Substitutions in a minibinder against a DjlA N-terminal domain-containing protein

The starting design is a helical minibinder of 78 residues, with no reliably predicted way of sitting on its target, a co-chaperone DjlA N-terminal domain-containing protein from Bacillota.

Starting design: DREIRRAERLFWIVKQMAKEVAKGKDDEEILRPLLRYAEDLEKNATDEETKKLARRAIRLLRWLLRYVKNGESIRFEF

Target: MFLNMLNERESKDFLELALIAMNINGIIKESEKAVFQTYKMETGLQDYELVGKDYNQLVTVFQASTKKVKKAIIIELAGVLDADEEVDENERKWIEKLGIDWGFRNTEIRKMVRWVEDFNDLLKEGYEYINNR

Structure prediction before any mutation:
Amino acid sequence: MFLNMLNERESKDFLELALIAMNINGIIKESEKAVFQTYKMETGLQDYELVGKDYNQLVTVFQASTKKVKKAIIIELAGVLDADEEVDENERKWIEKLGIDWGFRNTEIRKMVRWVEDFNDLLKEGYEYINNR
Amino acid sequence: DREIRRAERLFWIVKQMAKEVAKGKDDEEILRPLLRYAEDLEKNATDEETKKLARRAIRLLRWLLRYVKNGESIRFEF
């Protein structure tokens, strides 16, 4: 939704960061892989080869990015981690740490994650209305 | 500026449809209207960034339709 706010370098580093997020529990779900494919297409980076960058390196590089870009990243990462219909506790703690490392208040991060979950719930409800017999 | 927000919302919806397609749901009847919407947005938008984003959404929607229609295993690549 918001990845067009990122420049090319930020988009590549976002893909690296999203890979780390999807690996939090040691297993990447098929729904998360599907969302990651949408990230590549939204950014136009289908041919980008992931390097496997470090969490601390990525967090540091994004310190130079605007707050608008950092918020967009948090929302998009919450979107991929909500891929199996809810963000588990380990994933939630990981997103909260990322936002804290970027200087956001924990309450603001939780609001962004909740917004993602609520928005996806509304979309799912709308889809169920369409497909309901 | 309003045009770009339409393309952004379209991508979010397509991301949710990608999740369902990955779970094996046959959503062709929803994906086709979304593809038409994306094609109309690309054609009619006045802003070049909106056109670019719409083209990317079209490619993704066609990719998803191929997966659903043909039952092919799509490799989700990193």

All structures and changes in binding here are computed, not measured. Each design is made from the running best and compared with it.

After F78V, how well does the binder bind? Probably better than before. The design now has a defined placement, with loop residue V78 against target M22, I28, K33 and F36. This largely hydrophobic patch seems to accommodate valine more readily than a bulky ring. F78V is carried forward.

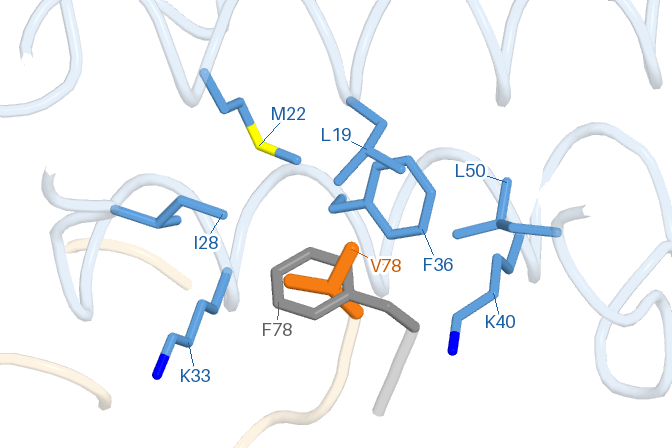
F78V near target M22, I28, K33 and F36, with the old side chain gray, the new one orange and target residues blue. In every panel, a dashed line is a polar contact in that particular model; the description keeps to bonds found in a majority of the models.

Is E8G+R75K a stronger or weaker binder than the running best? Stronger, by prediction. In helix 1, E8 rests against target M1, which G8 only grazes, while binder W12 gains contact with target G79. Loop position 75 has no lasting target contact either way. Removing the glutamate may let the helix settle closer, but neither substitution is tested alone. Both are kept.

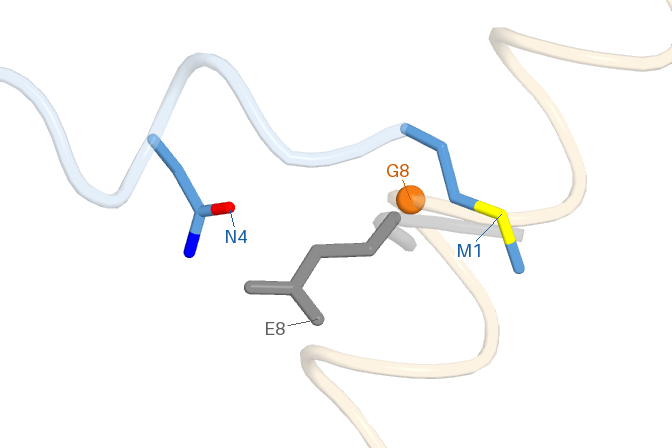
E8G beside target M1 and N4.

Does binding go down after R9I+L53I? Yes, it is predicted to fall. Position 9 in helix 1 still meets target M1, but position 53 in helix 3 nearly loses target N4. Binder K19 shifts from target A83 to S31, and binder V78 leaves target I28. A new salt bridge from K23 to target D84 apparently cannot compensate, and the pair is dropped.

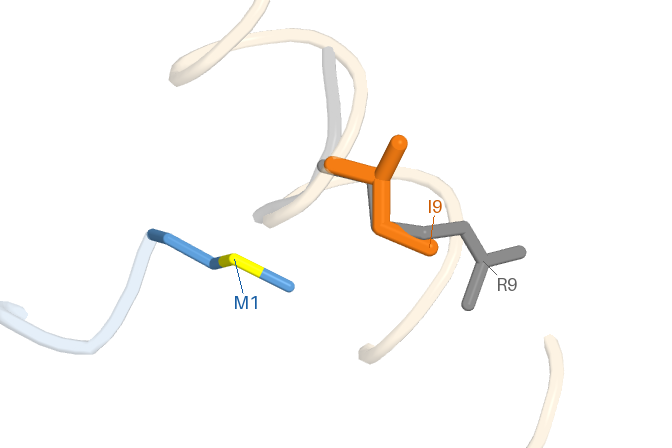
R9I beside target M1.

Is A18L+E29P an improvement or a regression? A large regression in predicted binding. A18 in helix 1 lies against target A34, and leucine also reaches target T38. Further along, A22 loses target E30 and K23 loses its hydrogen bond to the backbone of target A83. Leucine may wedge the helix away, although proline, which makes no steady target contact, could also disturb helix 2. Neither is kept.

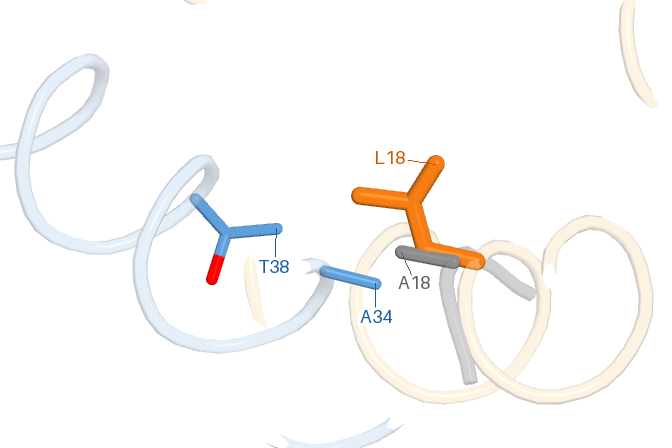
A18L beside target A34 and T38.

Would I30E+A57V+R59Q+E77S bind better or worse than the running best? Better, according to the prediction. Position 30 in helix 2 trades packing against target Y127 for a light touch on target N131. In helix 3, position 57 stays off the target and position 59 still skims target M41 and Q46. Loop position 77 remains loosely against target K33, Q37 and K40, now brushing F36 too. These modest shifts do not explain the gain, and all four substitutions go forward together.

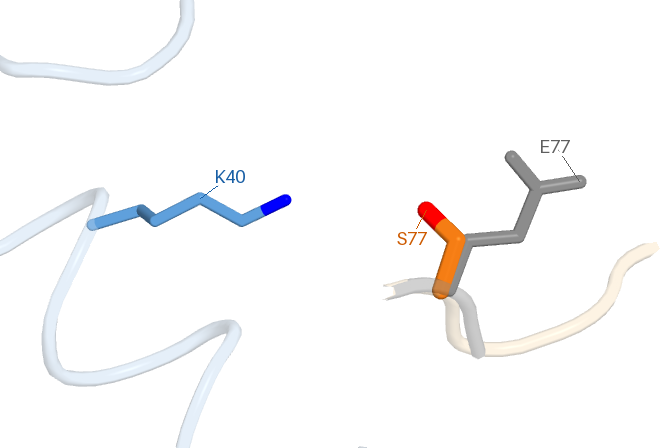
E77S beside target K40.

Is it fair to call F11M a better binder than the running best? No, it is predicted to bind far worse. F11 in helix 1 lies against target M41 and E42, and methionine holds only the latter. Binder K15, A18 and K19 also lose their packing against target V35, A34 and A83, respectively, which suggests that the broad ring helps seat the whole helix. F11 stays.

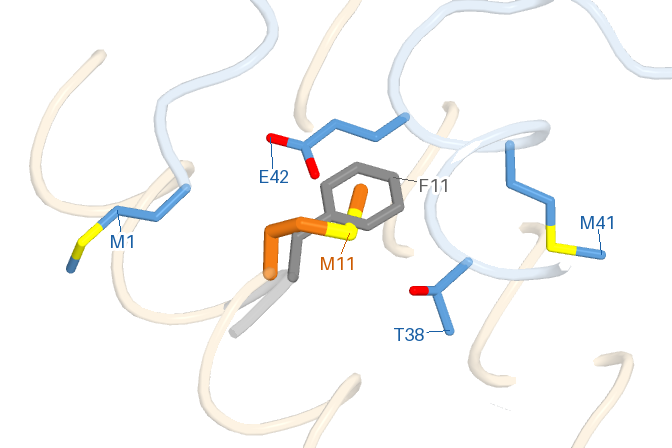
F11M among target M1, T38, M41 and E42.

How well does the binder bind after F76H? Probably less well. The loop phenylalanine covers target K33 and A34, whereas histidine finds no stable contact, and binder I74 meets target A34 instead. A smaller, more polar ring is presumably a poorer partner for an alanine and the hydrocarbon stem of a lysine. F76 is retained.

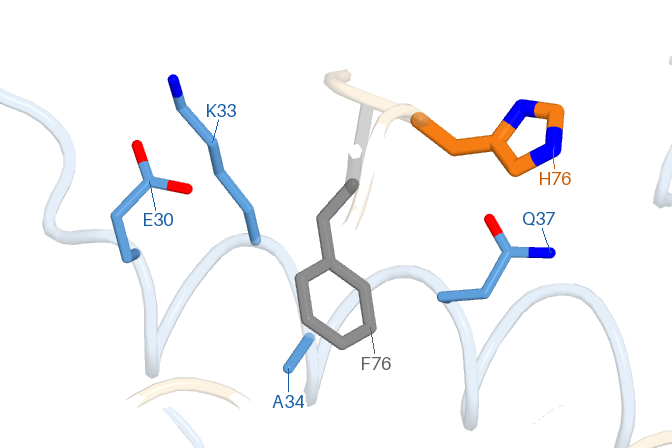
F76H near target E30, K33, A34 and Q37.

Is W63F stronger or weaker than the running best? Stronger, as modelled. W63 in helix 3 only brushes target Q37, and F63 has no persistent target contact. Elsewhere, Q59 settles against target M41, and V78 exchanges target L19 for K33. The benefit may therefore be indirect, with a smaller ring letting other residues fit better. W63F joins the running best.

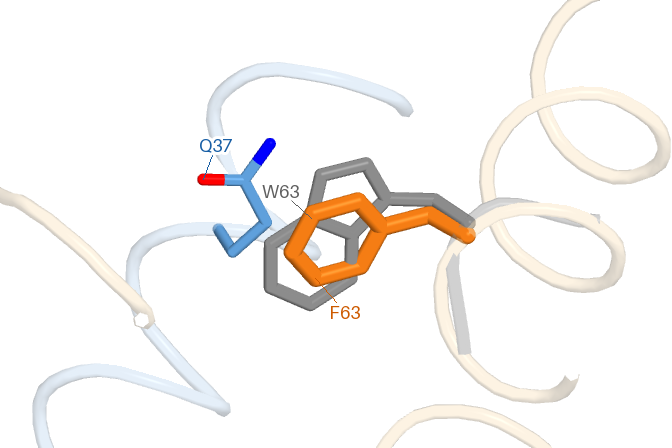
W63F beside target Q37.

Does K15S+A22R+F76L+S77A lower binding? Yes, predicted binding drops sharply, and the binder can no longer be placed reliably. In the running best, helix 1 sets K15 against target V35 and T38, with a salt bridge to target E76, and A22 against target E30. In the loop, F76 covers target K33, A34 and Q37, and the S77 backbone hydrogen-bonds to target K40. Disturbing both regions at once may be too much, though no single substitution can be blamed. All are discarded.

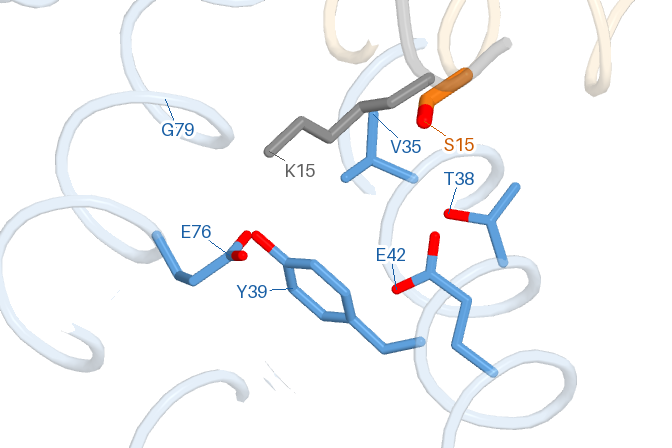
K15S among target V35, T38, E42 and E76.

Is R56A a step forward or back? A large step back in predicted binding. From helix 3, arginine lies along target M41 and G44 and hydrogen-bonds to the backbone of target E42. Alanine scarcely reaches target M41, and binder L53 and Q59 lose their packing too. The long side chain with its hydrogen-bonding tip appears to anchor this helix, and R56 stays.

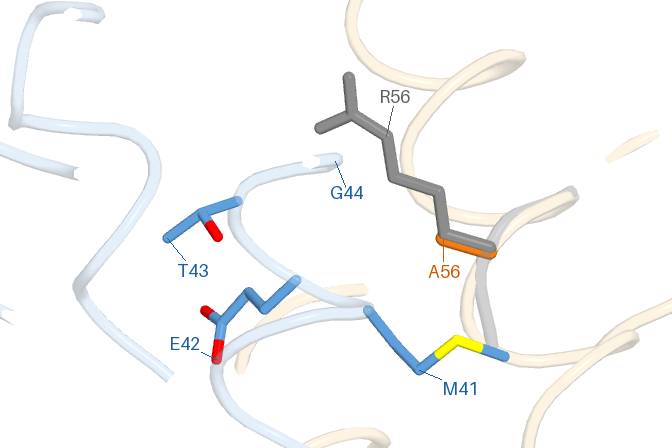
R56A near target M41, E42, T43 and G44.

Would K19L bind the target better or worse? Far worse, the prediction says. Leucine in this helix 1 position preserves contact with target V35 and A83 and adds S31, but cannot make lysine's hydrogen bond to the backbone of target D82. The bond from binder K23 to target A83 also disappears. Hydrophobic contact seems a poor replacement for these polar links, so K19 remains.

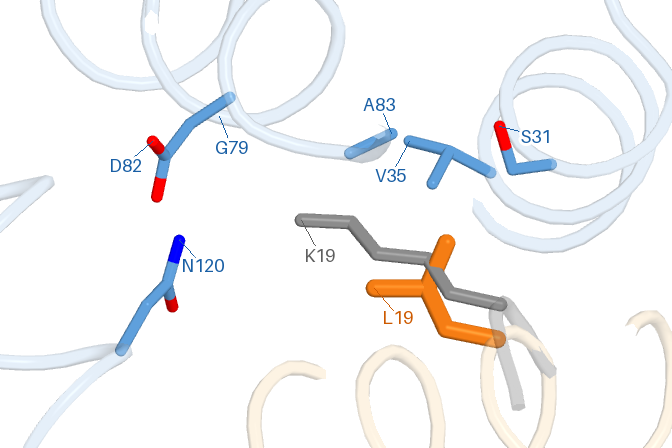
K19L among target S31, V35, D82 and A83.

Can Q16V be called a better binder than the running best? No, it is predicted to be about equal. Q16 in helix 1 hydrogen-bonds to target N120, while valine merely grazes target N120 and L123. That bond appears to be dispensable, but Q16V is not adopted.

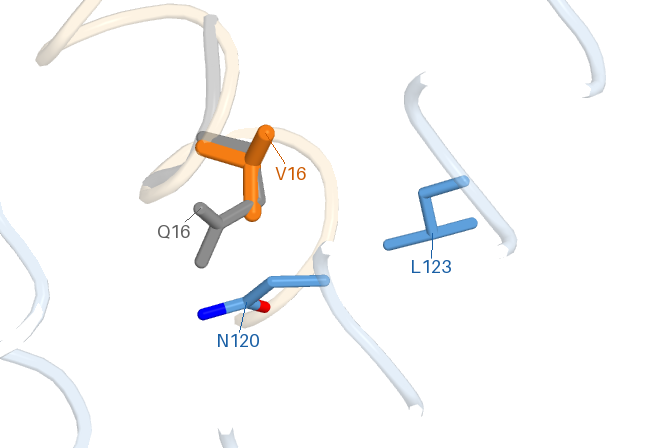
Q16V beside target N120 and L123.

With W63F now in place, how well does the binder bind after F11M? Probably far less well than the running best. Position 11 again loses target M41. Binder K15 gains a salt bridge to target E42 but leaves target V35, and K23 loses its hydrogen bond to target A83. Helix 1 again seems to shift without the ring, and the substitution is rejected.

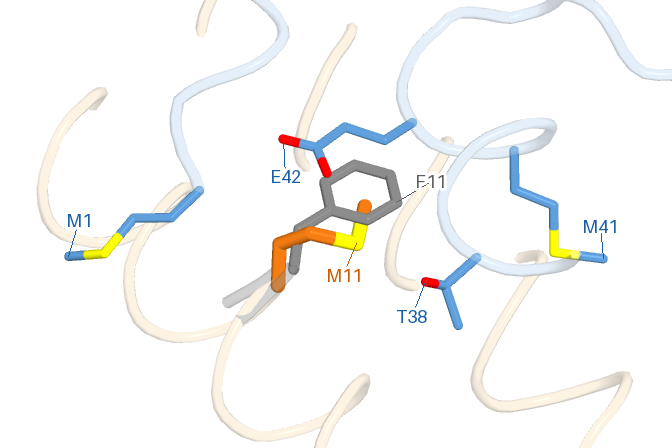
F11M with target M1, T38, M41 and E42.

Is F11Y+K19R a stronger or weaker binder? Much weaker by prediction, with no dependable placement on the target. Both helix 1 substitutions look conservative. Yet tyrosine adds a hydroxyl to the ring that meets target M41 and E42, and arginine puts a bulkier tip where lysine bonds to the backbone of target D82. Either could spoil a close fit, and neither is kept.

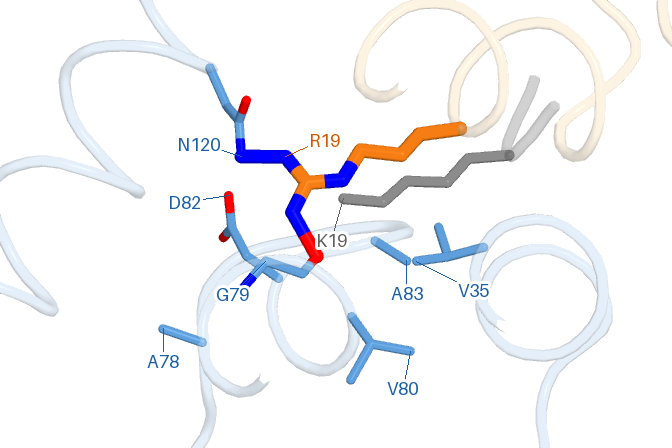
K19R near target V35, G79, D82 and A83.

Does binding fall with F11M+L53K? Yes, it is expected to fall steeply. K53 in helix 3 preserves leucine's contact with target N4 and adds a hydrogen bond to it. However, M11 lacks the contact with target M41, and binder A18 and K19 lose target A34 and A83. The new bond apparently cannot offset the missing ring, and the pair is set aside.

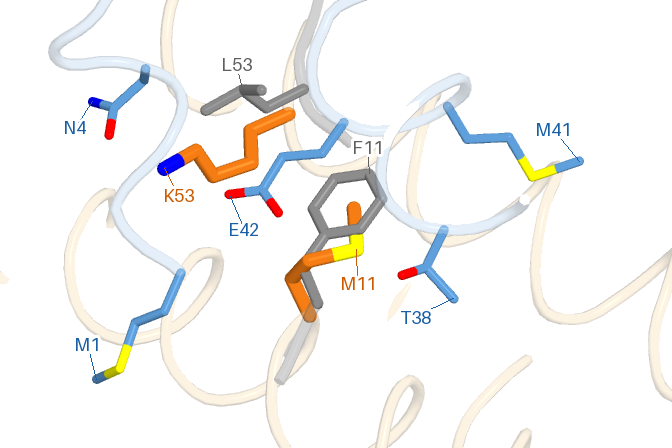
F11M+L53K near target N4, T38, M41 and E42.

Is K43R an improvement or a regression? Neither, as its predicted binding is on par with the running best. This helix 2 position keeps its positive charge and has no regular contact with the target in either form, which fits the lack of change. Binder K43 stays.

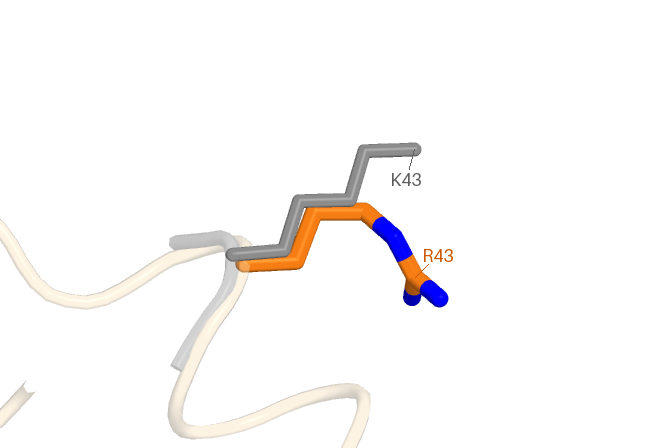
K43R, with no target residue close enough to be drawn.

Would K15R+L53N+R56Q+L60T bind better or worse than the running best? Far worse, as computed. In helix 1, R15 keeps the salt bridge to target E76 and adds one to target E42, plus a hydrogen bond to target T38. Helix 3, however, gives up contacts: N53 hardly reaches target N4, T60 loses target T38, and Q56 rests on target E42 without arginine's hydrogen bond. Binder W12 also leaves target E76. These losses plausibly outweigh the new polar bonds, and the set is dropped.

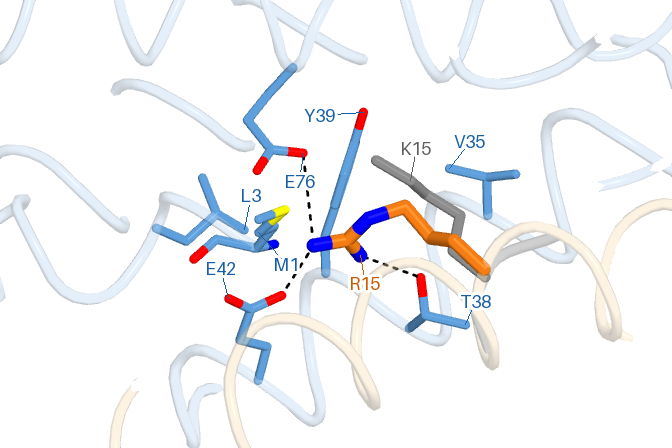
K15R among target V35, T38, Y39, E42 and E76.

Is it fair to say that F11M+I74A binds better? No, it is predicted to bind far worse. Loop position 74 has no steady partner on the target before or after. M11 once more misses target M41, as does binder R56, and binder I4 and L53 both leave target N4. The result resembles F11M alone, so it says little about I74A. Neither goes forward.

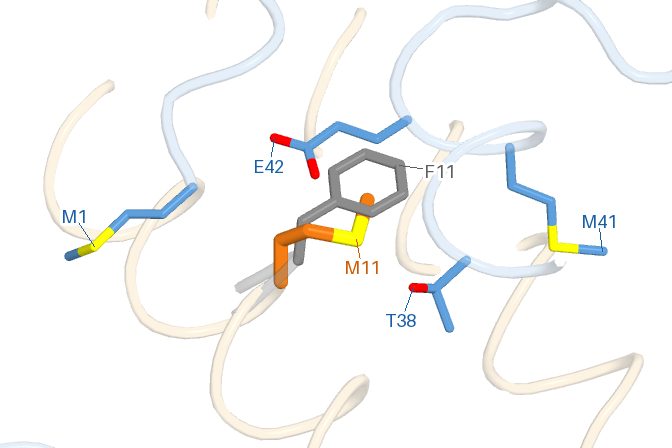
F11M near target M1, T38, M41 and E42.

After F11M+R56A, how well does the binder bind? Probably less well than before. M11 keeps only target E42, and A56 just brushes target M41 and E42, with the backbone hydrogen bond gone. The predicted loss is milder than for either substitution alone. Binder F63 gains contact with target M41, but it also does so in F11M+L53K, so the contacts do not explain the difference. The pair is not kept.

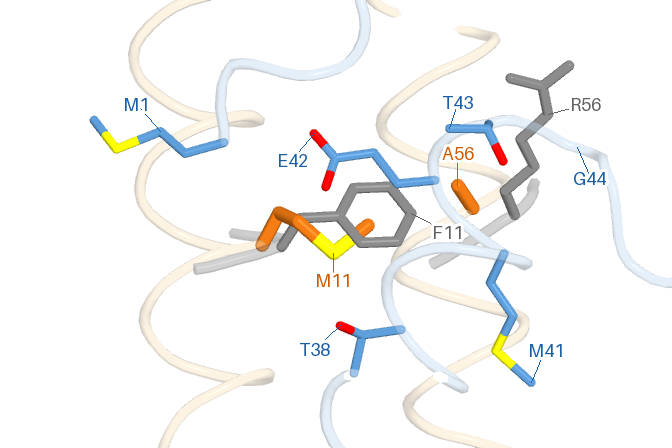
F11M+R56A near target T38, M41, E42 and G44.

The best design overall carries E8G+I30E+A57V+R59Q+W63F+R75K+E77S+F78V. It is predicted to bind far better than the start, and its interface is modelled with confidence.

Final design: DREIRRAGRLFWIVKQMAKEVAKGKDDEEELRPLLRYAEDLEKNATDEETKKLARRVIQLLRFLLRYVKNGESIKFSV

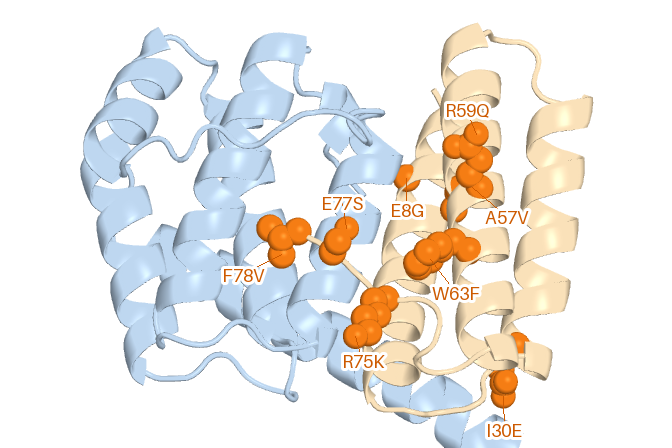
The whole final complex, with the target pale blue, the binder pale orange and side chains that differ from the start as orange spheres.

What does this target want from a binder? The predictions favor a closely seated helix 1, with phenylalanine at position 11 against target M41 and E42, and lysine at 19 reaching the backbone of target D82. Binder W12 spans target M1, I75, E76, V116 and F119 and hydrogen-bonds to target N120, though no substitution tests it. Binder K15 and K23 pair with the acidic target residues E76 and D84, and small alanines at 18 and 22 fit against target A34 and E30. None of those four positions is tested alone.

In helix 3, the predictions favor arginine at 56 for its reach to the backbone of target E42, and phenylalanine over tryptophan at 63, with leucines at 53 and 60 supplying further packing. In the terminal loop, they favor phenylalanine at 76 and a compact valine at 78 for the patch around target M22 and F36. Binder positions 16 and 43 tolerate the substitutions tried. The predictions argue against methionine at 11, a more polar ring at 76, and giving up the hydrogen bonds from 19 and 56 to the target's backbone, even when new contacts appear elsewhere.